Side-chain substitutions in a minibinder for an ECF sigma factor

The starting design was a 63-residue minibinder that laid two helices against a mostly helical surface of its target, an ECF-subfamily RNA polymerase sigma-70 factor from Acidobacteriaceae. All structures and binding outcomes here were computed, not measured.

Target sequence: MNDQASFEQVVTQHQDMVFRMLVRLTGSRENVDDLAQDVFLRLYRALPSFRGEALLTTYLHRIVVNVAQDEWKRRKRIDQRQTSISDETSGWEDRLHHPSPNAEQELATRELQLRVEEEMGKLSAVERSILVLYHQEERSYQQIAESLQLPIGTVRTHLHRGRNKLRTALERKGGWQ

Starting binder: MSKYPKLTEKQFAKRLKKIFKEYPKEKKKVKGKSEEEKDAVDDKYDNIIVNFIMLHTLDNIKD

Structure prediction before any mutation:
């Protein structure tokens, strides 16, 4: 039997973390409220009587990653259809992931943030998830391996590869003067 | 999770520019060295750059 007030506390406690993971993993703020609701509904349905917060967080991260991957795949299909229609400027697609035009100082935080999100979107789903868990959520290799159900060596390899891809892409596009 | 001091946009850009200016200089120091030494520099800066970016571009978390 679930106590609804008790589960609402779990939602309140973890809502900000779930939101920031979903934004970073999907590269967009749109639909994130619906995705977060899906995450917490899945947690609620899968939640027997947990006795440890560590187990809860590991499982919650797994759900978030899965929800984000499903949304990412859905968006990839939409983008492929719309991209083949026209390659010219501007559109709703540009507003989702496209870096804004320069108009401010070089390396402005907002412009760099948009470029980070764009380059995160070019990583594989596994690489993106590991980067977010390691750097943003400060999880250990072992915690990531448990959440993603991967061998720890695989986690290390994908972390290294994803970091290299991101750094290299930002280095080429950054204009660091 | 706020281990790091809040940075202004100017401070963020200045620090990131510094890191990206240092990285090529460190690469030059190992240009004639082993692949392991070249890889170590790349790995070091990959970690520094990505860690700094990920922690400081997680944007508009409501304050």
């Amino acid at each position: 039997m679930n106590d609804q007030a008790s589960f609402e506390q779990v939602v309140t406690q973890h809502q900000d973390m779930v939101f920031r993971m979903l934004v970073r993993l999907t590269g967009s703020r749109e639909n994130v409220d619906d995705l977060a609701q899906d995450v917490f509904l899945r947690l609620y349905r899968a939640l027997p009587s947990f006795r440890g917060e560590a187990l809860l967080t590991t499982y919650l991260h797994r759900i978030v990653v899965n929800v984000a991957q499903d949304e990412w795949k859905r968006r990839k299909r939409i983008d492929q259809r719309q991209t083949s229609i026209s390659d010219e400027t501007s559109g709703w697609e540009d507003r989702l992931h496209h870096p804004s035009p320069n108009a401010e100082q070089e390396l402005a935080t907002r412009e760099l943030q948009l470029r980070v999100e764009e380059e995160m979107g070019k990583l594989s789903a596994v690489e993106r998830s590991i980067l977010v868990l390691y750097h943003q959520e400060e999880r250990s290799y072992q915690q990531i391996a448990e959440s993603l159900q991967l061998p720890i060596g695989t986690v290390r390899t994908h972390l290294h590869r994803g970091r290299n891809k991101l750094r290299t892409a930002l280095e080429r596009k950054g204009g660091w003067q | 999770m706020s281990k790091y001091p809040k940075l202004t946009e100017k401070q963020f850009a200045k620090r990131l520019k510094k890191i990206f200016k240092e990285y090529p200089k460190e690469k030059k120091k190992v240009k004639g060295k082993s692949e392991e030494e070249k890889d170590a520099v790349d790995d070091k800066y990959d970690n520094i750059i990505v860690n700094f970016i990920m922690l400081h571009t997680l944007d508009n978390i409501k304050d």

The binder's first helix rested Phe12, Leu16 and Phe20 on a patch around target Leu112 and Trp176. Its second helix set Val50, Ile53 and Met54 against target Val116, Met120 and His135, while its Asp46 formed a salt bridge with target Arg167.

The first candidate was Leu58Asp, replacing a second-helix leucine that lay against target Arg20 and Arg24. Predicted affinity rose, making this the running best. The aspartate only grazed those arginines, so the gain may have reflected general attraction to a basic patch.

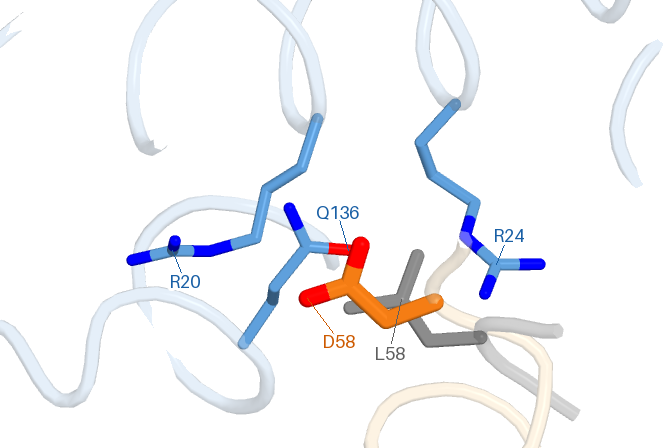
Leu58Asp beside target Arg20 and Arg24, with the old side chain gray, the new one orange and target residues blue. Each close-up shows one of several predicted models, with close polar atoms joined by dashes; the text goes by what most predictions agree on, which may be fewer bonds.

Val50Phe changed a second-helix valine nestled against target Leu131, His135 and Arg163. It ranked far worse and was dropped. The binder could no longer be placed reliably, perhaps because a rigid ring did not fit the valine's space.

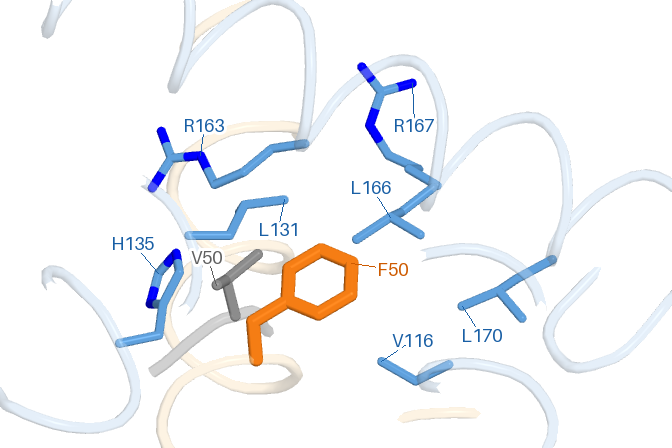
Val50Phe among target Leu131, His135, Arg163 and Leu166.

In the first helix, Ala13Asn replaced an alanine touching target Thr109. This was predicted to be very harmful, and alanine stayed. No dependable binding arrangement emerged; a larger, polar group may have been hard to accommodate where the helices approached closely.

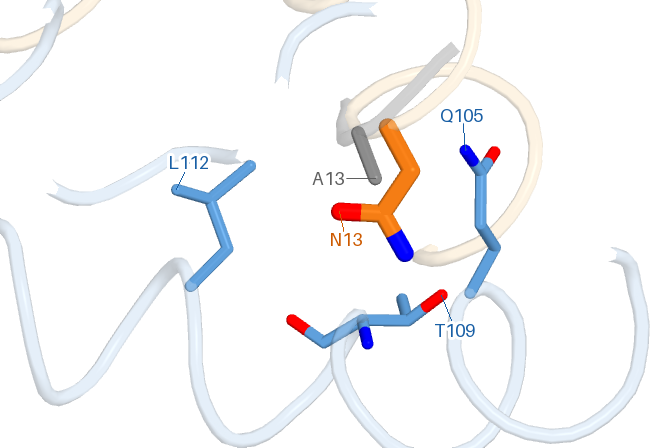
Ala13Asn, laid onto the earlier design's pose, near target Gln105, Thr109 and Leu112.

Phe20Leu + Asp46Phe altered both helices. Binder Phe20 had contacted target Arg167, Leu170, Glu171 and Trp176, while Asp46 had touched target Arg163 and paired with Arg167. The candidate ranked worse and was set aside. The binder shifted, with Leu20 against target Leu112 and Trp176, and Phe46 against target His135, Arg163, Leu166 and Arg167. Either the lost salt bridge or the reduced packing at position 20 could have been responsible.

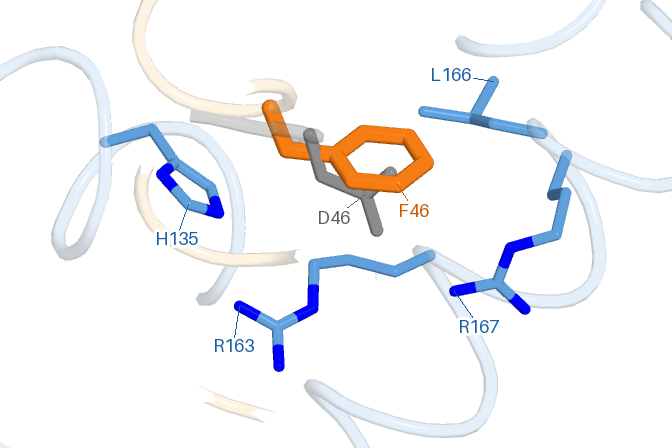
Asp46Phe near target His135, Arg163, Leu166 and Arg167, with the old binder laid onto the new pose.

Leu55Arg exchanged a second-helix leucine that only brushed target His135. Predicted affinity was higher, and Arg55 joined Asp58 in the running best. The arginine made glancing contact with target His135 and Glu138, and binder Tyr4 gained a hydrogen bond to that glutamate. A polar residue probably suited this rim better than a poorly packed leucine.

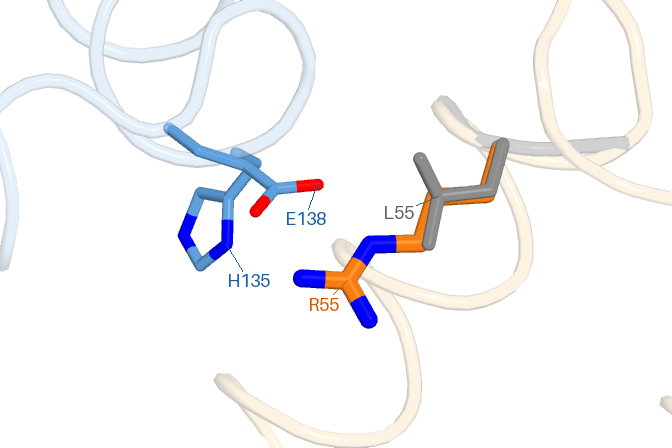
Leu55Arg beside target His135 and Glu138.

Ile53Met swapped the second-helix isoleucine resting on target Val116. Predicted affinity fell sharply, so isoleucine was retained. Methionine reached both target Val116 and Leu112, but binder Leu16 lost its contact with target Trp176. The longer, more flexible chain may have unsettled the neighboring packing.

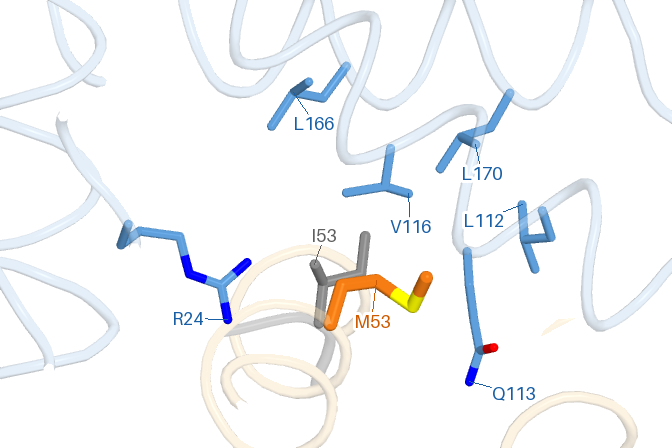
Ile53Met among target Leu112, Val116, Leu166 and Leu170.

Asn47Gln + Arg55Lys replaced a second-helix asparagine hydrogen-bonded to target Arg163 and the arginine skimming target His135 and Glu138. The pair was predicted to be harmless, but brought no gain and was not kept. Gln47 touched target Arg163 without the hydrogen bond, while Lys55 formed a salt bridge with target Glu138. These effects may have canceled, or both may have been small.

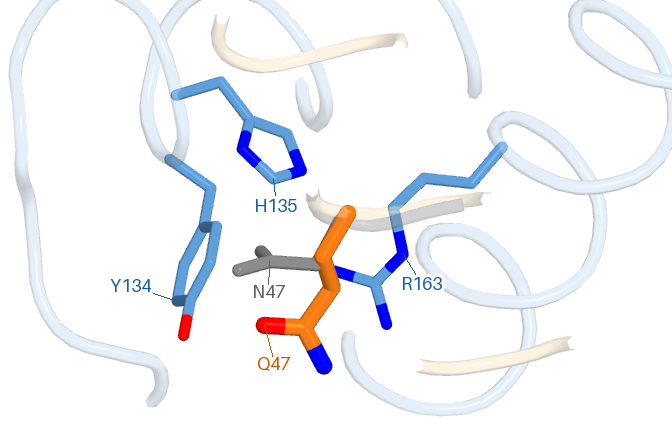
Asn47Gln near target Tyr134, His135 and Arg163.

Tyr23Arg changed a first-helix tyrosine that hydrogen-bonded to target Arg167 and lay against both it and Glu171. The substitution was expected to hurt and was rejected. Arginine formed a salt bridge with target Glu171 but also put positive charge beside Arg167. That repulsion, along with the loss of the ring and its hydrogen bond, plausibly outweighed the new pairing.

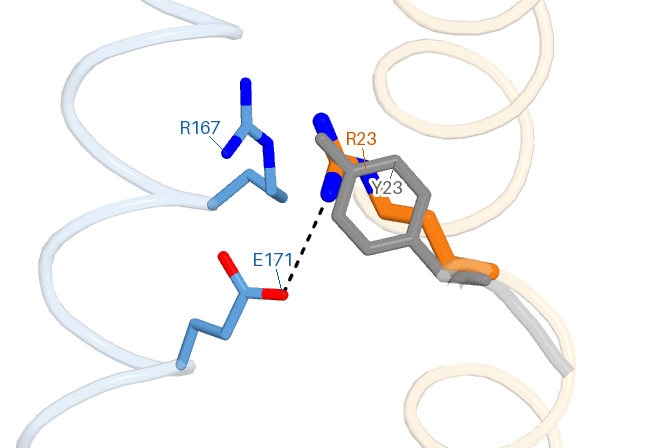
Tyr23Arg beside target Arg167 and Glu171.

Glu9Lys reversed a first-helix charge that sat against target Glu111, itself negative. Predicted affinity hardly moved, and glutamate remained. Lysine touched target Gln113 but came close to Arg110, apparently trading one repulsion for another.

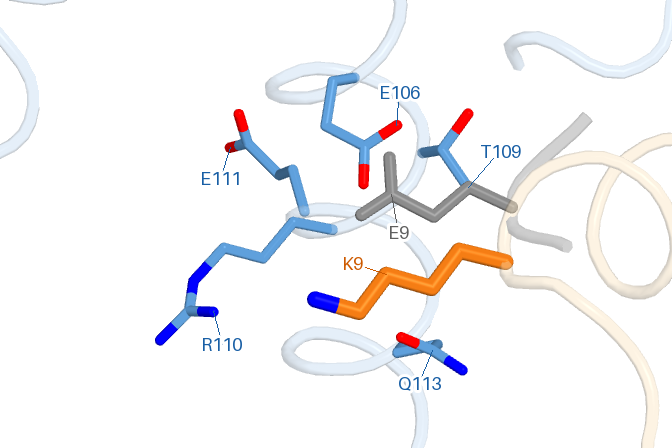
Glu9Lys near target Arg110, Glu111 and Gln113.

Tyr23Asn revisited the tyrosine lying against target Arg167 and Glu171. This candidate ranked far below the running best and was discarded. It gave no trustworthy complex to inspect. Together with the arginine result, it suggested that polarity alone could not replace tyrosine's ring and well-placed hydroxyl.

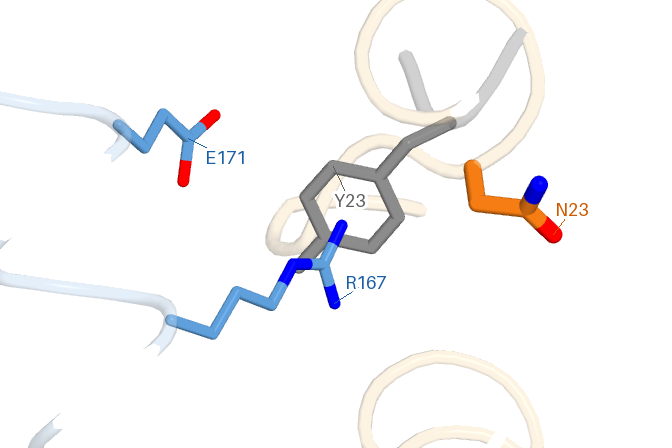
Tyr23Asn beside target Arg167 and Glu171.

At the binder's C-terminus, Asp63Trp replaced a residue in marginal contact with target Arg29. The ranking was essentially unchanged, and aspartate stayed. Tryptophan merely skimmed target loop residues Gly27 and Ser28, seemingly finding nowhere to bury its ring.

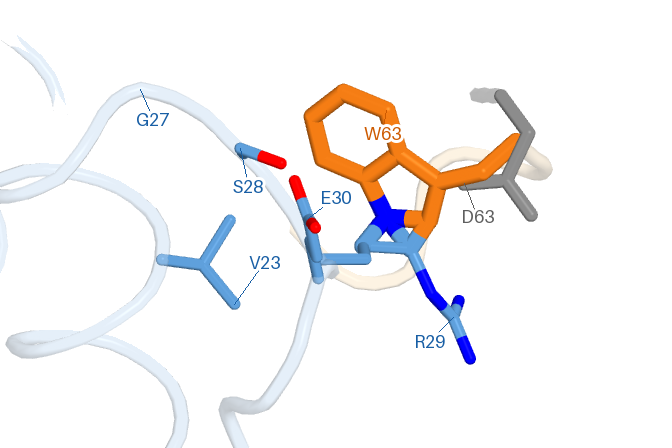
Asp63Trp near target Gly27, Ser28 and Arg29.

Asp58Leu + Asn60Leu altered the end of the second helix, where Asp58 lightly touched target Arg24 and Arg29, and Asn60 hydrogen-bonded to target Gln113. Predicted affinity stayed about level, and neither was adopted. Leu58 again lay on target Arg20 and Arg24, while Leu60 met Gln113 without a hydrogen bond. Since aspartate had earlier outranked leucine at 58, Leu60 may have offset a loss, but it was never tried alone.

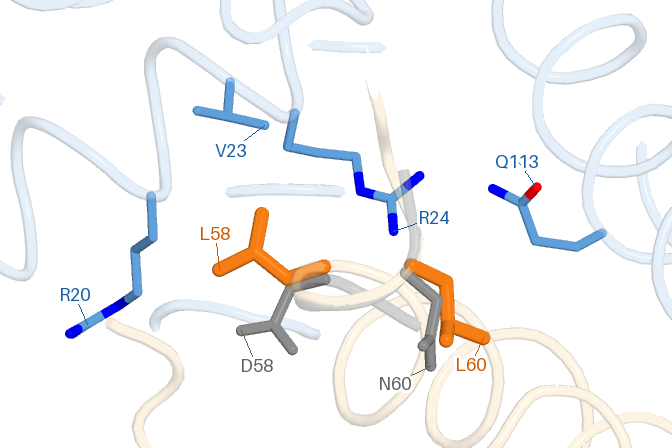
Asp58Leu + Asn60Leu near target Arg20, Val23, Arg24 and Gln113.

Leu16Ile moved the branch point of a first-helix side chain resting on target Trp176. Predicted affinity was much lower, and leucine was kept. Isoleucine contacted target Leu112 instead, and binder Phe20 lost its packing with target Arg167 and Leu170. The shape at position 16 appeared to matter for seating the neighboring ring.

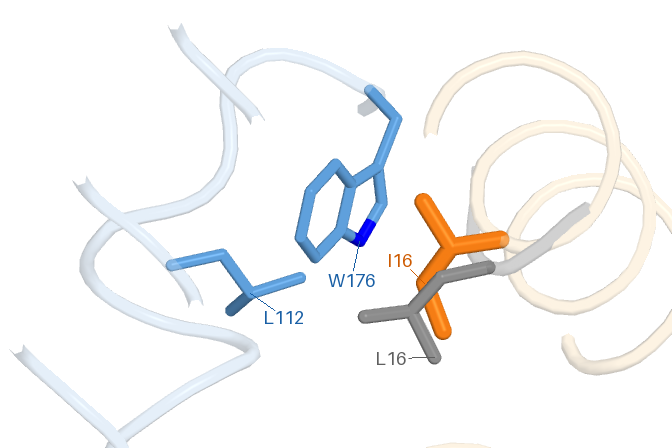
Leu16Ile beside target Leu112 and Trp176.

Leu16Phe put an aromatic ring in place of that same leucine against target Trp176. It was predicted to be harmful and was not retained. Phenylalanine reached target Leu112, Leu170 and Trp176, yet binder Phe20 lost touch with target Arg167 and Trp176. As with isoleucine, the cost may have come from disturbing Phe20.

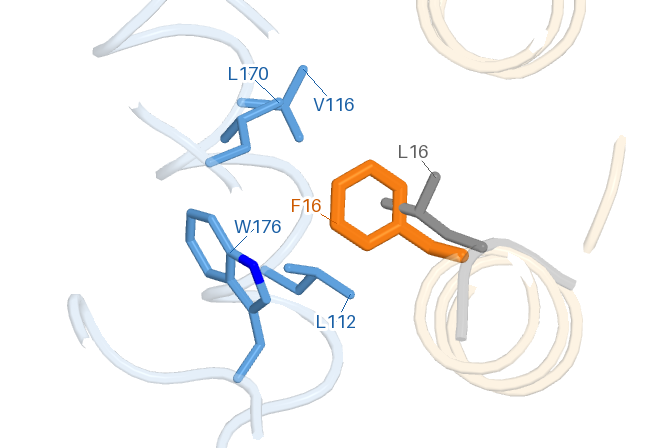
Leu16Phe among target Leu112, Val116, Leu170 and Trp176.

Arg55His returned to the rim position loosely adjoining target His135 and Glu138. It ranked about the same, leaving arginine in place. Histidine's contacts were similarly faint, which suggested that polarity mattered more here than a full positive charge.

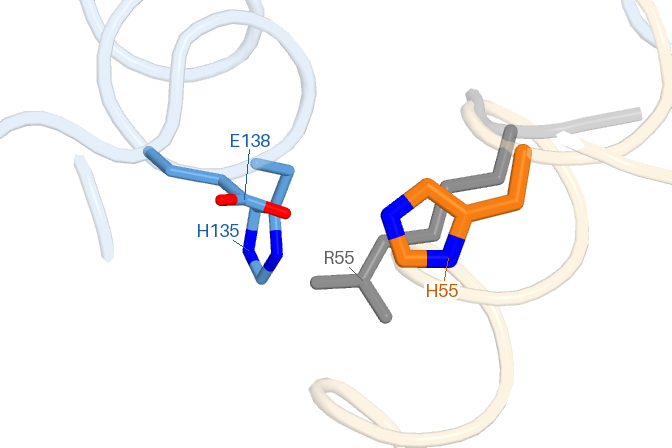
Arg55His beside target His135 and Glu138.

Val50Trp enlarged the valine then touching target His135 and Arg163. Predicted affinity fell, and valine remained. Tryptophan added contacts with target Met120, Leu131 and Leu166 and a hydrogen bond to the Arg163 backbone, while binder Met54 lost contact with target Leu131. Crowding could account for both aromatic results at position 50, although why the larger ring cost less was unclear.

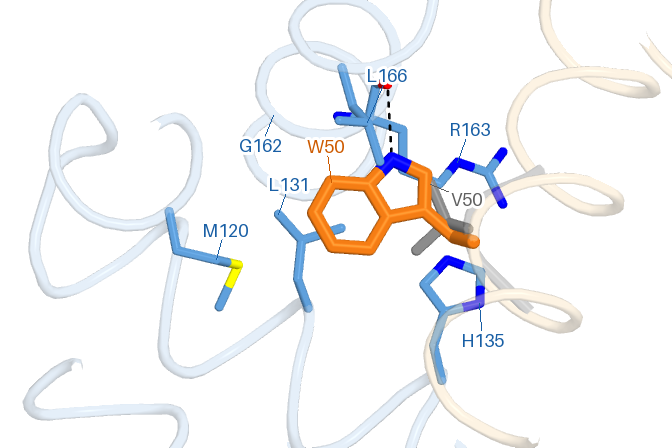
Val50Trp among target Met120, Leu131, His135, Arg163 and Leu166.

Pro24Arg + Thr57Gly replaced a first-helix proline with no lasting target contact and a second-helix threonine that hydrogen-bonded to target Arg24 and touched Gln113. The pair was predicted to be helpful and entered the running best. The binder's new Arg24 lay against target Trp176 and Gln177 and hydrogen-bonded to the Trp176 backbone, whereas Gly57 scarcely reached target Arg24 and Glu117. The arginine's contacts may have outweighed those lost with threonine, but neither substitution was tested separately.

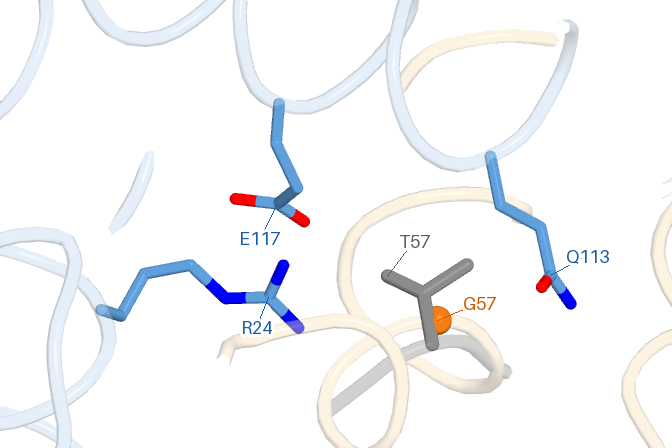
Thr57Gly near target Arg24, Gln113 and Glu117.

That candidate was the best overall. It carried Pro24Arg + Leu55Arg + Thr57Gly + Leu58Asp, had a confidently modeled interface, and ranked far better than the start.

Final binder: MSKYPKLTEKQFAKRLKKIFKEYRKEKKKVKGKSEEEKDAVDDKYDNIIVNFIMRHGDDNIKD

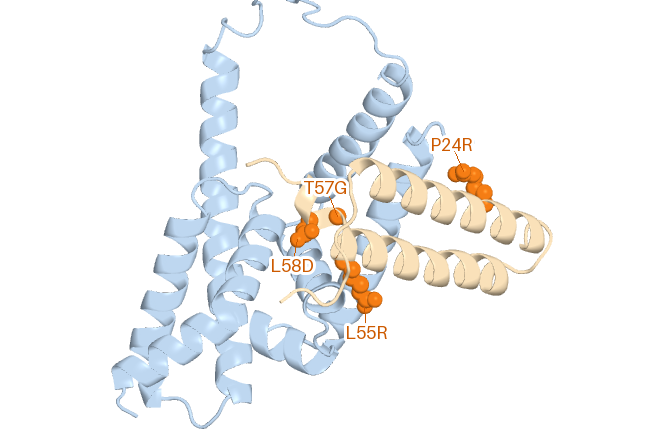
The final complex, with the target pale blue, the binder pale orange and side chains that differ from the start as orange spheres.

For this target, the predictions favored a closely fitted hydrophobic center: binder Leu16 and Phe20 at the patch around target Leu112 and Trp176, and the beta-branched Val50 and Ile53 against target His135 and Val116, respectively. Binder Met54 packed broadly alongside them but was never varied. They also favored a small Ala13 facing target Thr109 and an aromatic, hydrogen-bonding Tyr23 at target Arg167. Acidic Asp46 paired with that arginine too, though its contribution was not isolated.

Predicted gains came at the binder's edges, from a polar residue at 55, aspartate at 58 near the target's arginines, and arginine at 24 together with glycine at 57. Positions 9 and 63 tolerated the changes tried. The predictions argued against aromatic bulk at 50, reshaped side chains at 16 or 53, asparagine at 13 or 23, and positive charge beside target Arg167, even where the replacement made extra contacts.